Side-chain edits in a minibinder directed at a DUF3090 family protein

An arginine projecting from a helix, beside an exposed strand edge and across from an acidic loop, distinguished the site on the target, a DUF3090 family protein from Actinomycetota. All structures, and all judgments of whether an edit strengthened, weakened or preserved binding, were computed rather than measured.

Target sequence: MVAEVVPRIVYRHQPATRFIVSAIGEPGQRQFFLQIKSEVGINAVTLEKTQVMALTERFEELIRELRRGKMASLDEINLTPTEDNDPMELPIEEDFRVGVISISWEENLVVVNIQAATEDDELILDDVDFGPDLIIATLRINQIRGFCERAKRIVNAGRAACPFCALPVDPLGHLCPRANGYRR

Starting 90-residue minibinder: HSYFDELGGHKLIFLIQALSLESLVRLIERIREREGDIDILVDERGEVHVFTRNNVYILTVEGASAREVYEFLRRRRERLKPRSLRLERQ

Predicted starting complex, target first:
């Protein structure tokens, strides 16, 4: 009997119905999570603030390119960005830490591949047959615009403190213990 | 740089976070080994953009400024053998 190679786990969200970032923890020490949901399930992965910012920048550049080159219909580009101000769904069980993200534009959809980080910082490239665990998400333009709006809020919220109690203000919810009548 | 326009038929952008500056160099070496000639741009945030014929790789390293990253790569230019190595101006 030949010893089996442990197969790569591939999670497919085609299409994704949620694709959101959130942060947990104290200012300057927050852990970022990316949660991906579809009709088949939910995955959550951890990543760094710099990865969130890089992904946001690449999505924004993609949208600028699609508009400039007329690579997508104006109706699609002009759809209202998906508005998702809700917290991540619980329980948050990290599937892996993000190592490699790839982005492509295919058949009028954004395809995002997310590969697990490895202990070895050797070249990590997408490999359809083998490799680290993988999440594949298919998104529409208004979903990535929504992602970008939320990501900016989450990133910026880590720099703000409540003027009454000095606790960090999370755009998705902060009940201030010292501000009577201010929580709304 | 327009990443999708300049790619022509390329549709893949890879985002990779390197564990260290030395790991960043090894990643660039592997990219050149697999995909041939490369051009390197270090942007103002310290992200390293490696252009090949087919793909764009955007490599990040925590804890290093753009100038630190650029100088680290510049000192290793003979090892990396890029067609160009540039630092984006502020």

Each variant was made from, and compared with, the best design so far, termed the baseline.

(1) The first edit modeled was p.Leu19Arg, at a loop leucine that only grazed target Glu119 and Asp121, and it appeared to enhance predicted binding. The arginine lay against Glu119 and hydrogen-bonded to its backbone, while binder Arg26 gained a salt bridge to target Asp121. A long, positive side chain probably suited this acidic loop. The variant became the baseline.

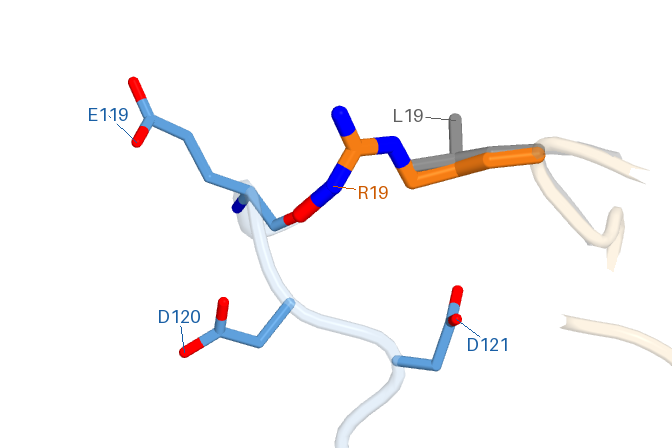
The p.Leu19Arg site, with the old side chain gray, the new one orange, and target Glu119, Asp120 and Asp121 blue. In every panel, a dashed line is a polar contact in that particular model; the text follows the consensus of the predictions, so the two can differ.

(2) In p.Phe4Leu + p.Arg19Leu, the phenylalanine had rested on target Glu61, Leu62 and Glu65, and the arginine on target Glu119. After these loop edits, predicted affinity was lower. The binder shifted and lost a backbone hydrogen bond to target Ile103; its Leu4 met target Met71, and its Leu19 found no lasting partner. Undoing the earlier gain probably contributed, but the effect of Leu4 was not isolated.

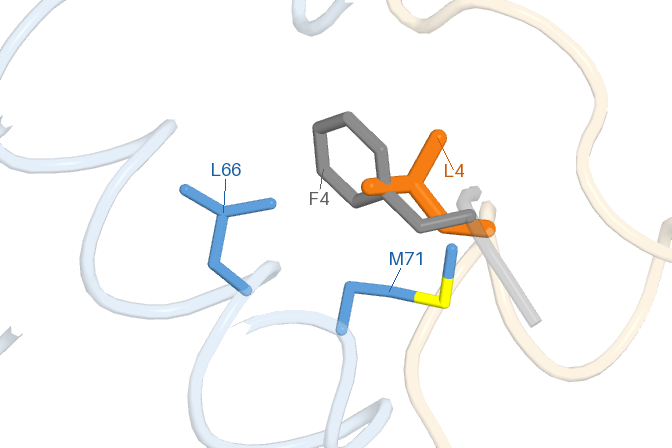
The p.Phe4Leu site with target Leu66 and Met71, the old binder superposed on the new pose.

(3) The edits p.Gly9Trp + p.Arg30Phe replaced a loop glycine skimming target Trp105 and a helix arginine brushing target Asp121, Glu122 and Leu123. This binder was predicted to engage less tightly than the baseline. The tryptophan reached target Met71 and Trp105, and the phenylalanine target Leu123 and Leu125, but binder Arg26 lost its salt bridge. Added hydrophobic contact was apparently insufficient compensation.

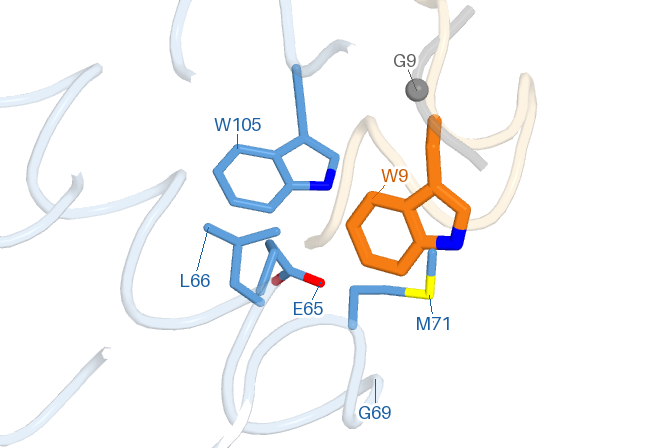
The p.Gly9Trp site with target Glu65, Leu66, Met71 and Trp105.

(4) In p.Ile13Thr + p.Leu15Pro, both original residues lay in the binder's first strand, making backbone hydrogen bonds to target Ile103 and Ile101, respectively, and touching target Arg58. Together the edits gave a severely compromised predicted affinity. The binder could not be placed reliably. Proline lacks an amide hydrogen and plausibly broke the strand pairing, although the threonine may also have contributed.

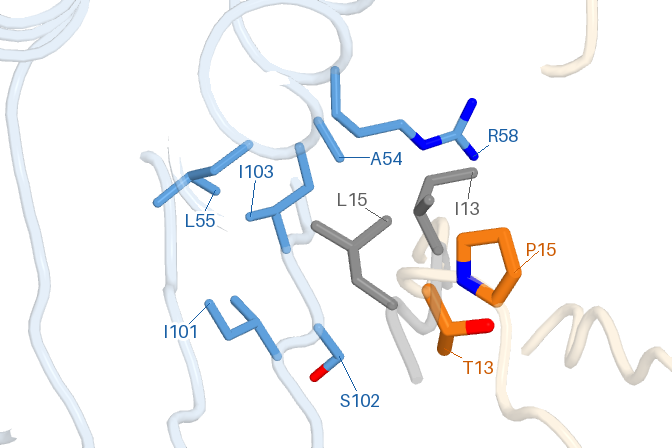
The p.Ile13Thr + p.Leu15Pro sites with target Ala54, Leu55, Arg58, Ile101 and Ile103.

(5) Next, p.Gly9Tyr + p.Glu47Asp was examined, at loop and strand residues in marginal contact with target Trp105 and Ala54, respectively. Predicted binding was enhanced, and both edits were carried forward. Neither new residue held a steady contact, but binder Tyr3 settled against target Arg58 and Glu65, and binder His10 hydrogen-bonded to that arginine. The benefit may have been indirect and could not be assigned to either edit.

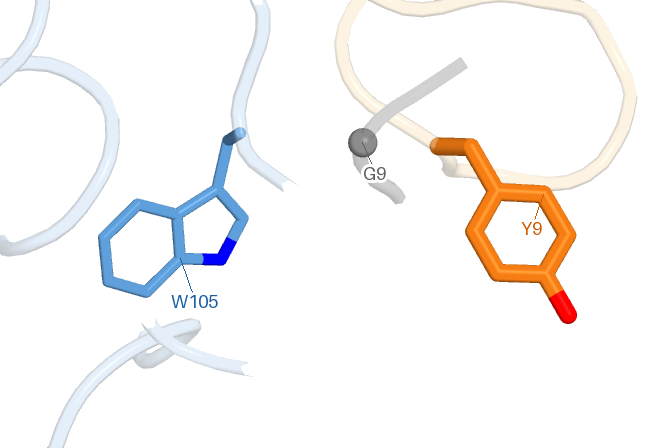
The p.Gly9Tyr site with target Trp105.

(6) Modeled here was p.Arg45Lys, at a loop arginine salt-bridged to target Glu57, and it appeared to impair predicted binding greatly. Lysine kept the bridge, but binder Asp47 came near the like-charged Glu57, and binder His10 lost its contacts with target Arg58, Leu62 and Glu65. The contacts at position 45 itself did not explain so large a loss.

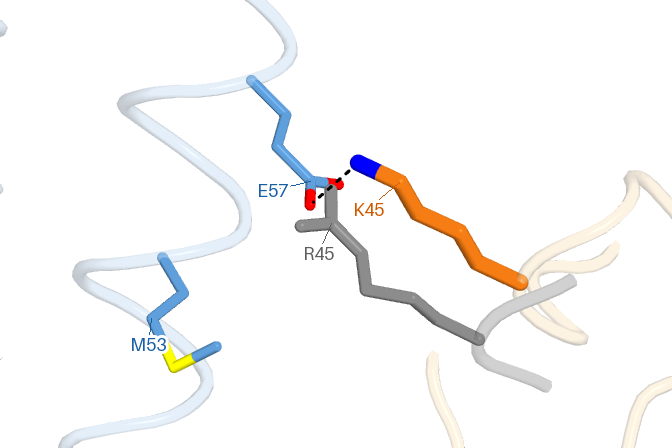
The p.Arg45Lys site with target Met53 and Glu57.

(7) The edit p.Leu12Arg replaced a first-strand leucine resting on target Ser104. Afterward, predicted affinity was much higher, and the variant became the baseline. Arginine retained that contact, hydrogen-bonded to target Ser102 and formed a salt bridge with target Asp126. This polar, acidic surface probably suited a positive side chain better than a hydrocarbon one.

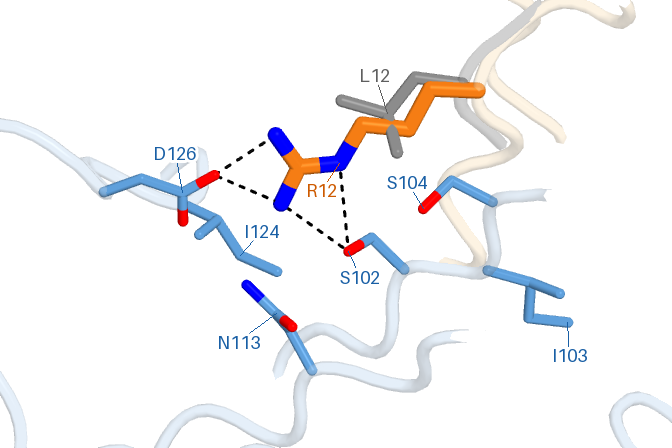
The p.Leu12Arg site with target Ser102, Ser104 and Asp126.

(8) In p.Lys11Arg + p.Arg12Met, the loop lysine had scarcely reached target Ile103, whereas the arginine had engaged target Ser102, Ser104 and Asp126. The resulting binder was predicted to hold far less tightly than the baseline. Binder Arg11 remained peripheral, and methionine covered both serines without the hydrogen bond or salt bridge. Loss of charge at position 12 was the likelier cause, though it was not tested alone.

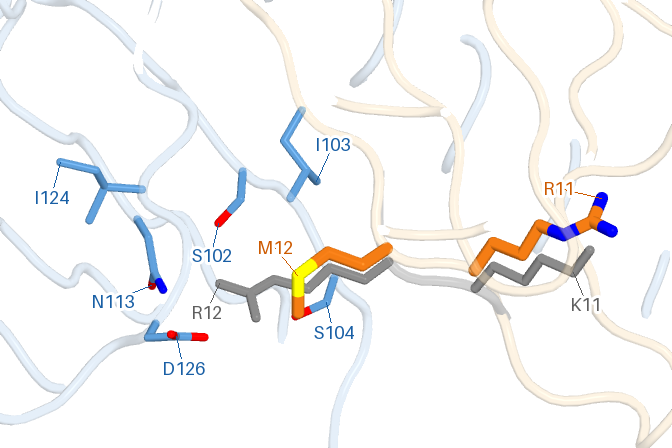
The p.Lys11Arg + p.Arg12Met sites with target Ser102, Ile103, Ser104 and Asp126.

(9) Introduced at a loop glutamate with no stable target contact, p.Glu44Asp gave a predicted affinity that was essentially conserved. Aspartate likewise found no partner, so the shortening presumably went unfelt at the interface. The edit was not retained.

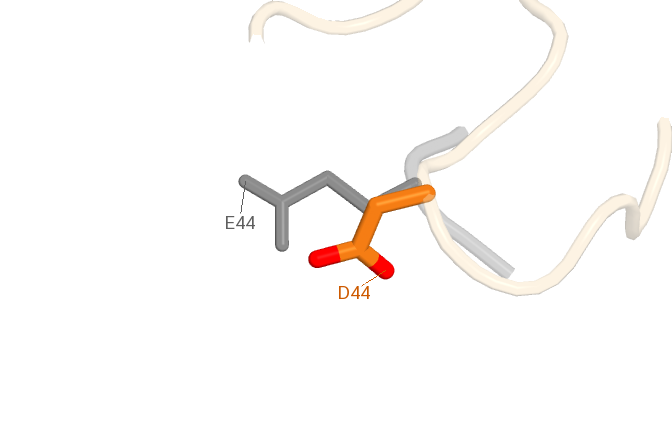
The p.Glu44Asp site, with no target residue near enough to draw.

(10) The pair p.Arg12Val + p.His49Leu was then examined, replacing the arginine bridged to target Asp126 and a strand histidine grazing target Arg58. Predicted binding was greatly diminished. The binder moved, the valine only brushed the target strand, and the leucine made no lasting contact. A short, uncharged residue at position 12 probably fitted poorly, although the second edit could not be excluded as a cause.

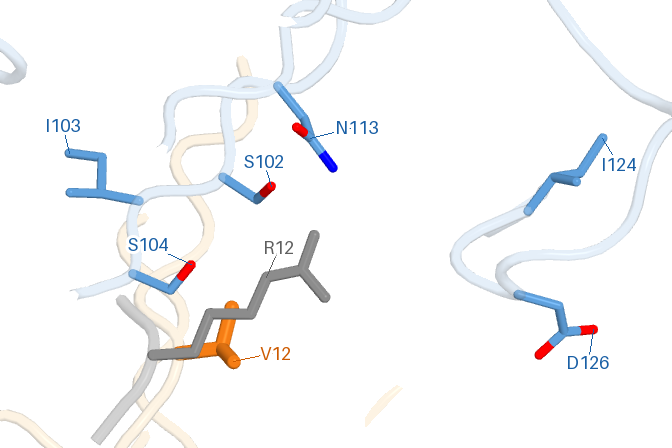
The p.Arg12Val site with target Ser102, Ile103, Ser104 and Asp126.

(11) The next edit modeled was p.Arg45Asp, reversing the charge paired with target Glu57, and it appeared to leave predicted binding about the same. Aspartate sat near that like charge, but new interactions, including binder Gln17 with target Gln51 and binder Arg34 with target Asp127, may have compensated. Considering the lysine result too, the bridge at position 45 seemed neither necessary nor sufficient. The baseline stood.

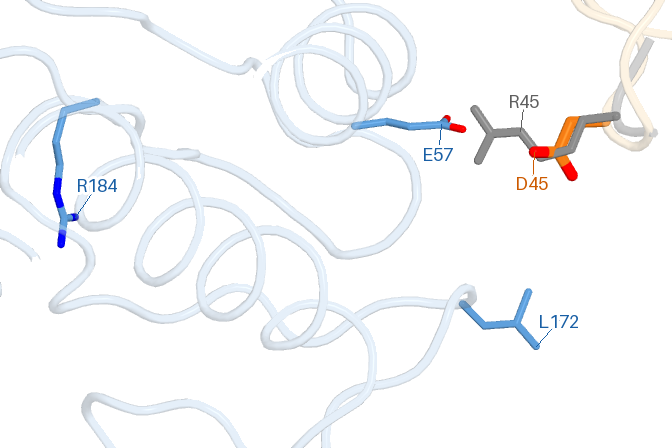
The p.Arg45Asp site with target Glu57, Leu172 and Arg184.

(12) In p.Glu44Asp + p.Ile58Thr, the glutamate had lacked a target partner, while the fourth-strand isoleucine had leaned on target Arg58. After these edits, predicted affinity was much lower. Threonine still touched that arginine, but binder Arg12 no longer lay against target Ser102 and Ser104. Because p.Glu44Asp alone was neutral, the threonine was implicated, perhaps as a poorer cover for the target arginine's aliphatic stem.

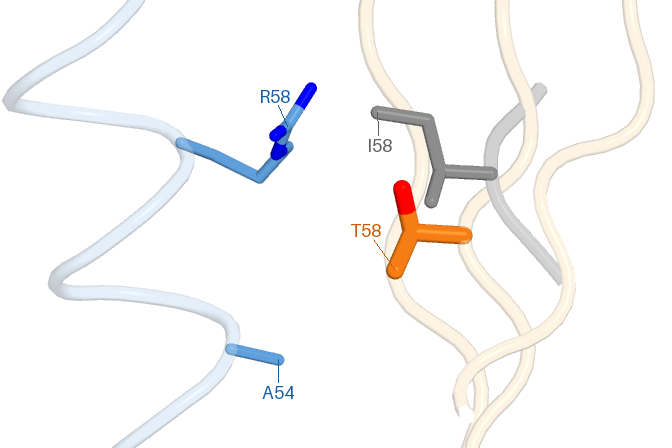
The p.Ile58Thr site with target Ala54 and Arg58.

(13) The binder bearing p.Tyr3Asn, at a loop tyrosine lying against target Glu65, was predicted to engage less tightly than the baseline. Asparagine kept that contact and added a hydrogen bond, so the contacts did not explain the decline. The broader aromatic surface may have mattered.

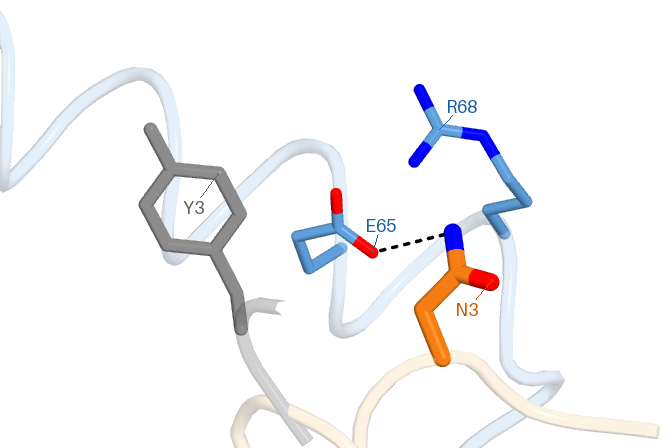
The p.Tyr3Asn site with target Glu65 and Arg68, the old binder superposed on the new pose.

(14) Introduced at the strand leucine nestled among target Ala54, Leu55 and Arg58, p.Leu15Tyr gave a severely compromised predicted affinity. The backbone hydrogen bond to target Ile101 survived, but the side-chain packing was lost and the binder shifted. Tyrosine was probably too bulky for this recess.

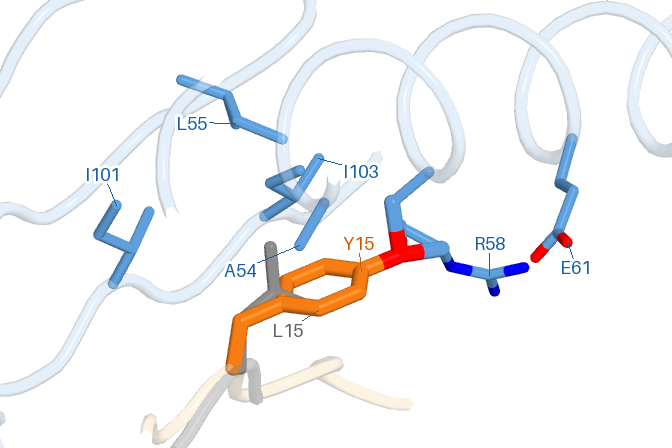
The p.Leu15Tyr site with target Ala54, Leu55, Arg58 and Ile101.

(15) Here p.Glu62Asp was examined, at a loop glutamate hydrogen-bonded to target Thr50. Predicted binding was essentially unaffected, and the baseline was kept. The shorter aspartate made no steady contact, suggesting that this bond contributed little.

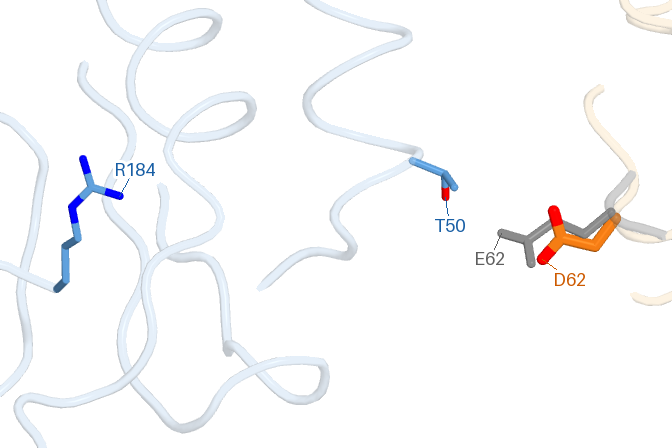
The p.Glu62Asp site with target Thr50 and Arg184.

(16) Modeled in this case was p.Arg12Lys, at the arginine engaging target Ser102, Ser104 and Asp126, and it appeared to leave predicted binding about unchanged. Lysine lay across both serines without the hydrogen bond or salt bridge, suggesting that length and positive charge mattered more than those particular bonds. Arginine was retained.

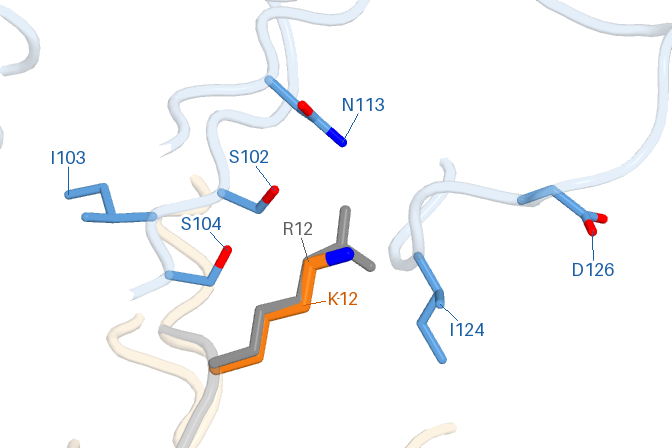
The p.Arg12Lys site with target Ser102, Ser104 and Asp126.

The best design was variant 7, carrying p.Gly9Tyr + p.Leu12Arg + p.Leu19Arg + p.Glu47Asp, and it was predicted to bind far better than the start, with a confidently modeled interface.

Its sequence: HSYFDELGYHKRIFLIQARSLESLVRLIERIREREGDIDILVDERGDVHVFTRNNVYILTVEGASAREVYEFLRRRRERLKPRSLRLERQ

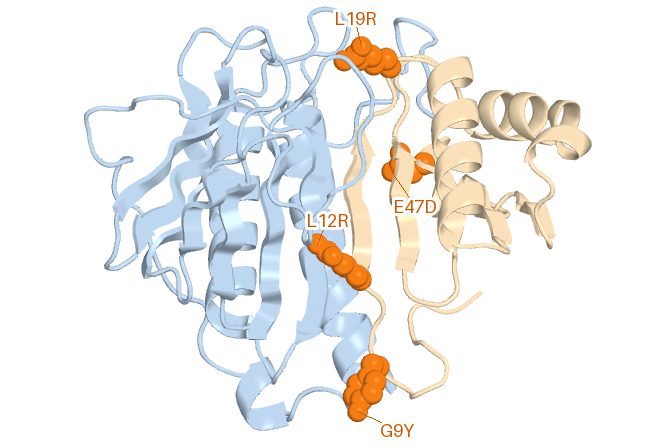
The final complex, with the target pale blue, the binder pale orange, and side chains differing from the start as orange spheres.

Overall, the predictions favored a binder whose first strand paired with target Ile103 and Ile101 through positions 13 and 15, with leucine at 15 and isoleucine at 58 against target Arg58. They favored arginine or lysine at binder position 12, near target Asp126, and arginine at 19, beside the acidic loop. Tyrosine was preferred to asparagine at position 3, while support for binder Phe4, Tyr9 and Asp47 came only from paired edits. Binder positions 44, 45 and 62 tolerated aspartate. The predictions argued against tyrosine at 15, threonine at 58 and lysine at 45 and, less directly, against proline in the pairing strand, uncharged residues at 12, and tryptophan at 9 combined with phenylalanine at 30.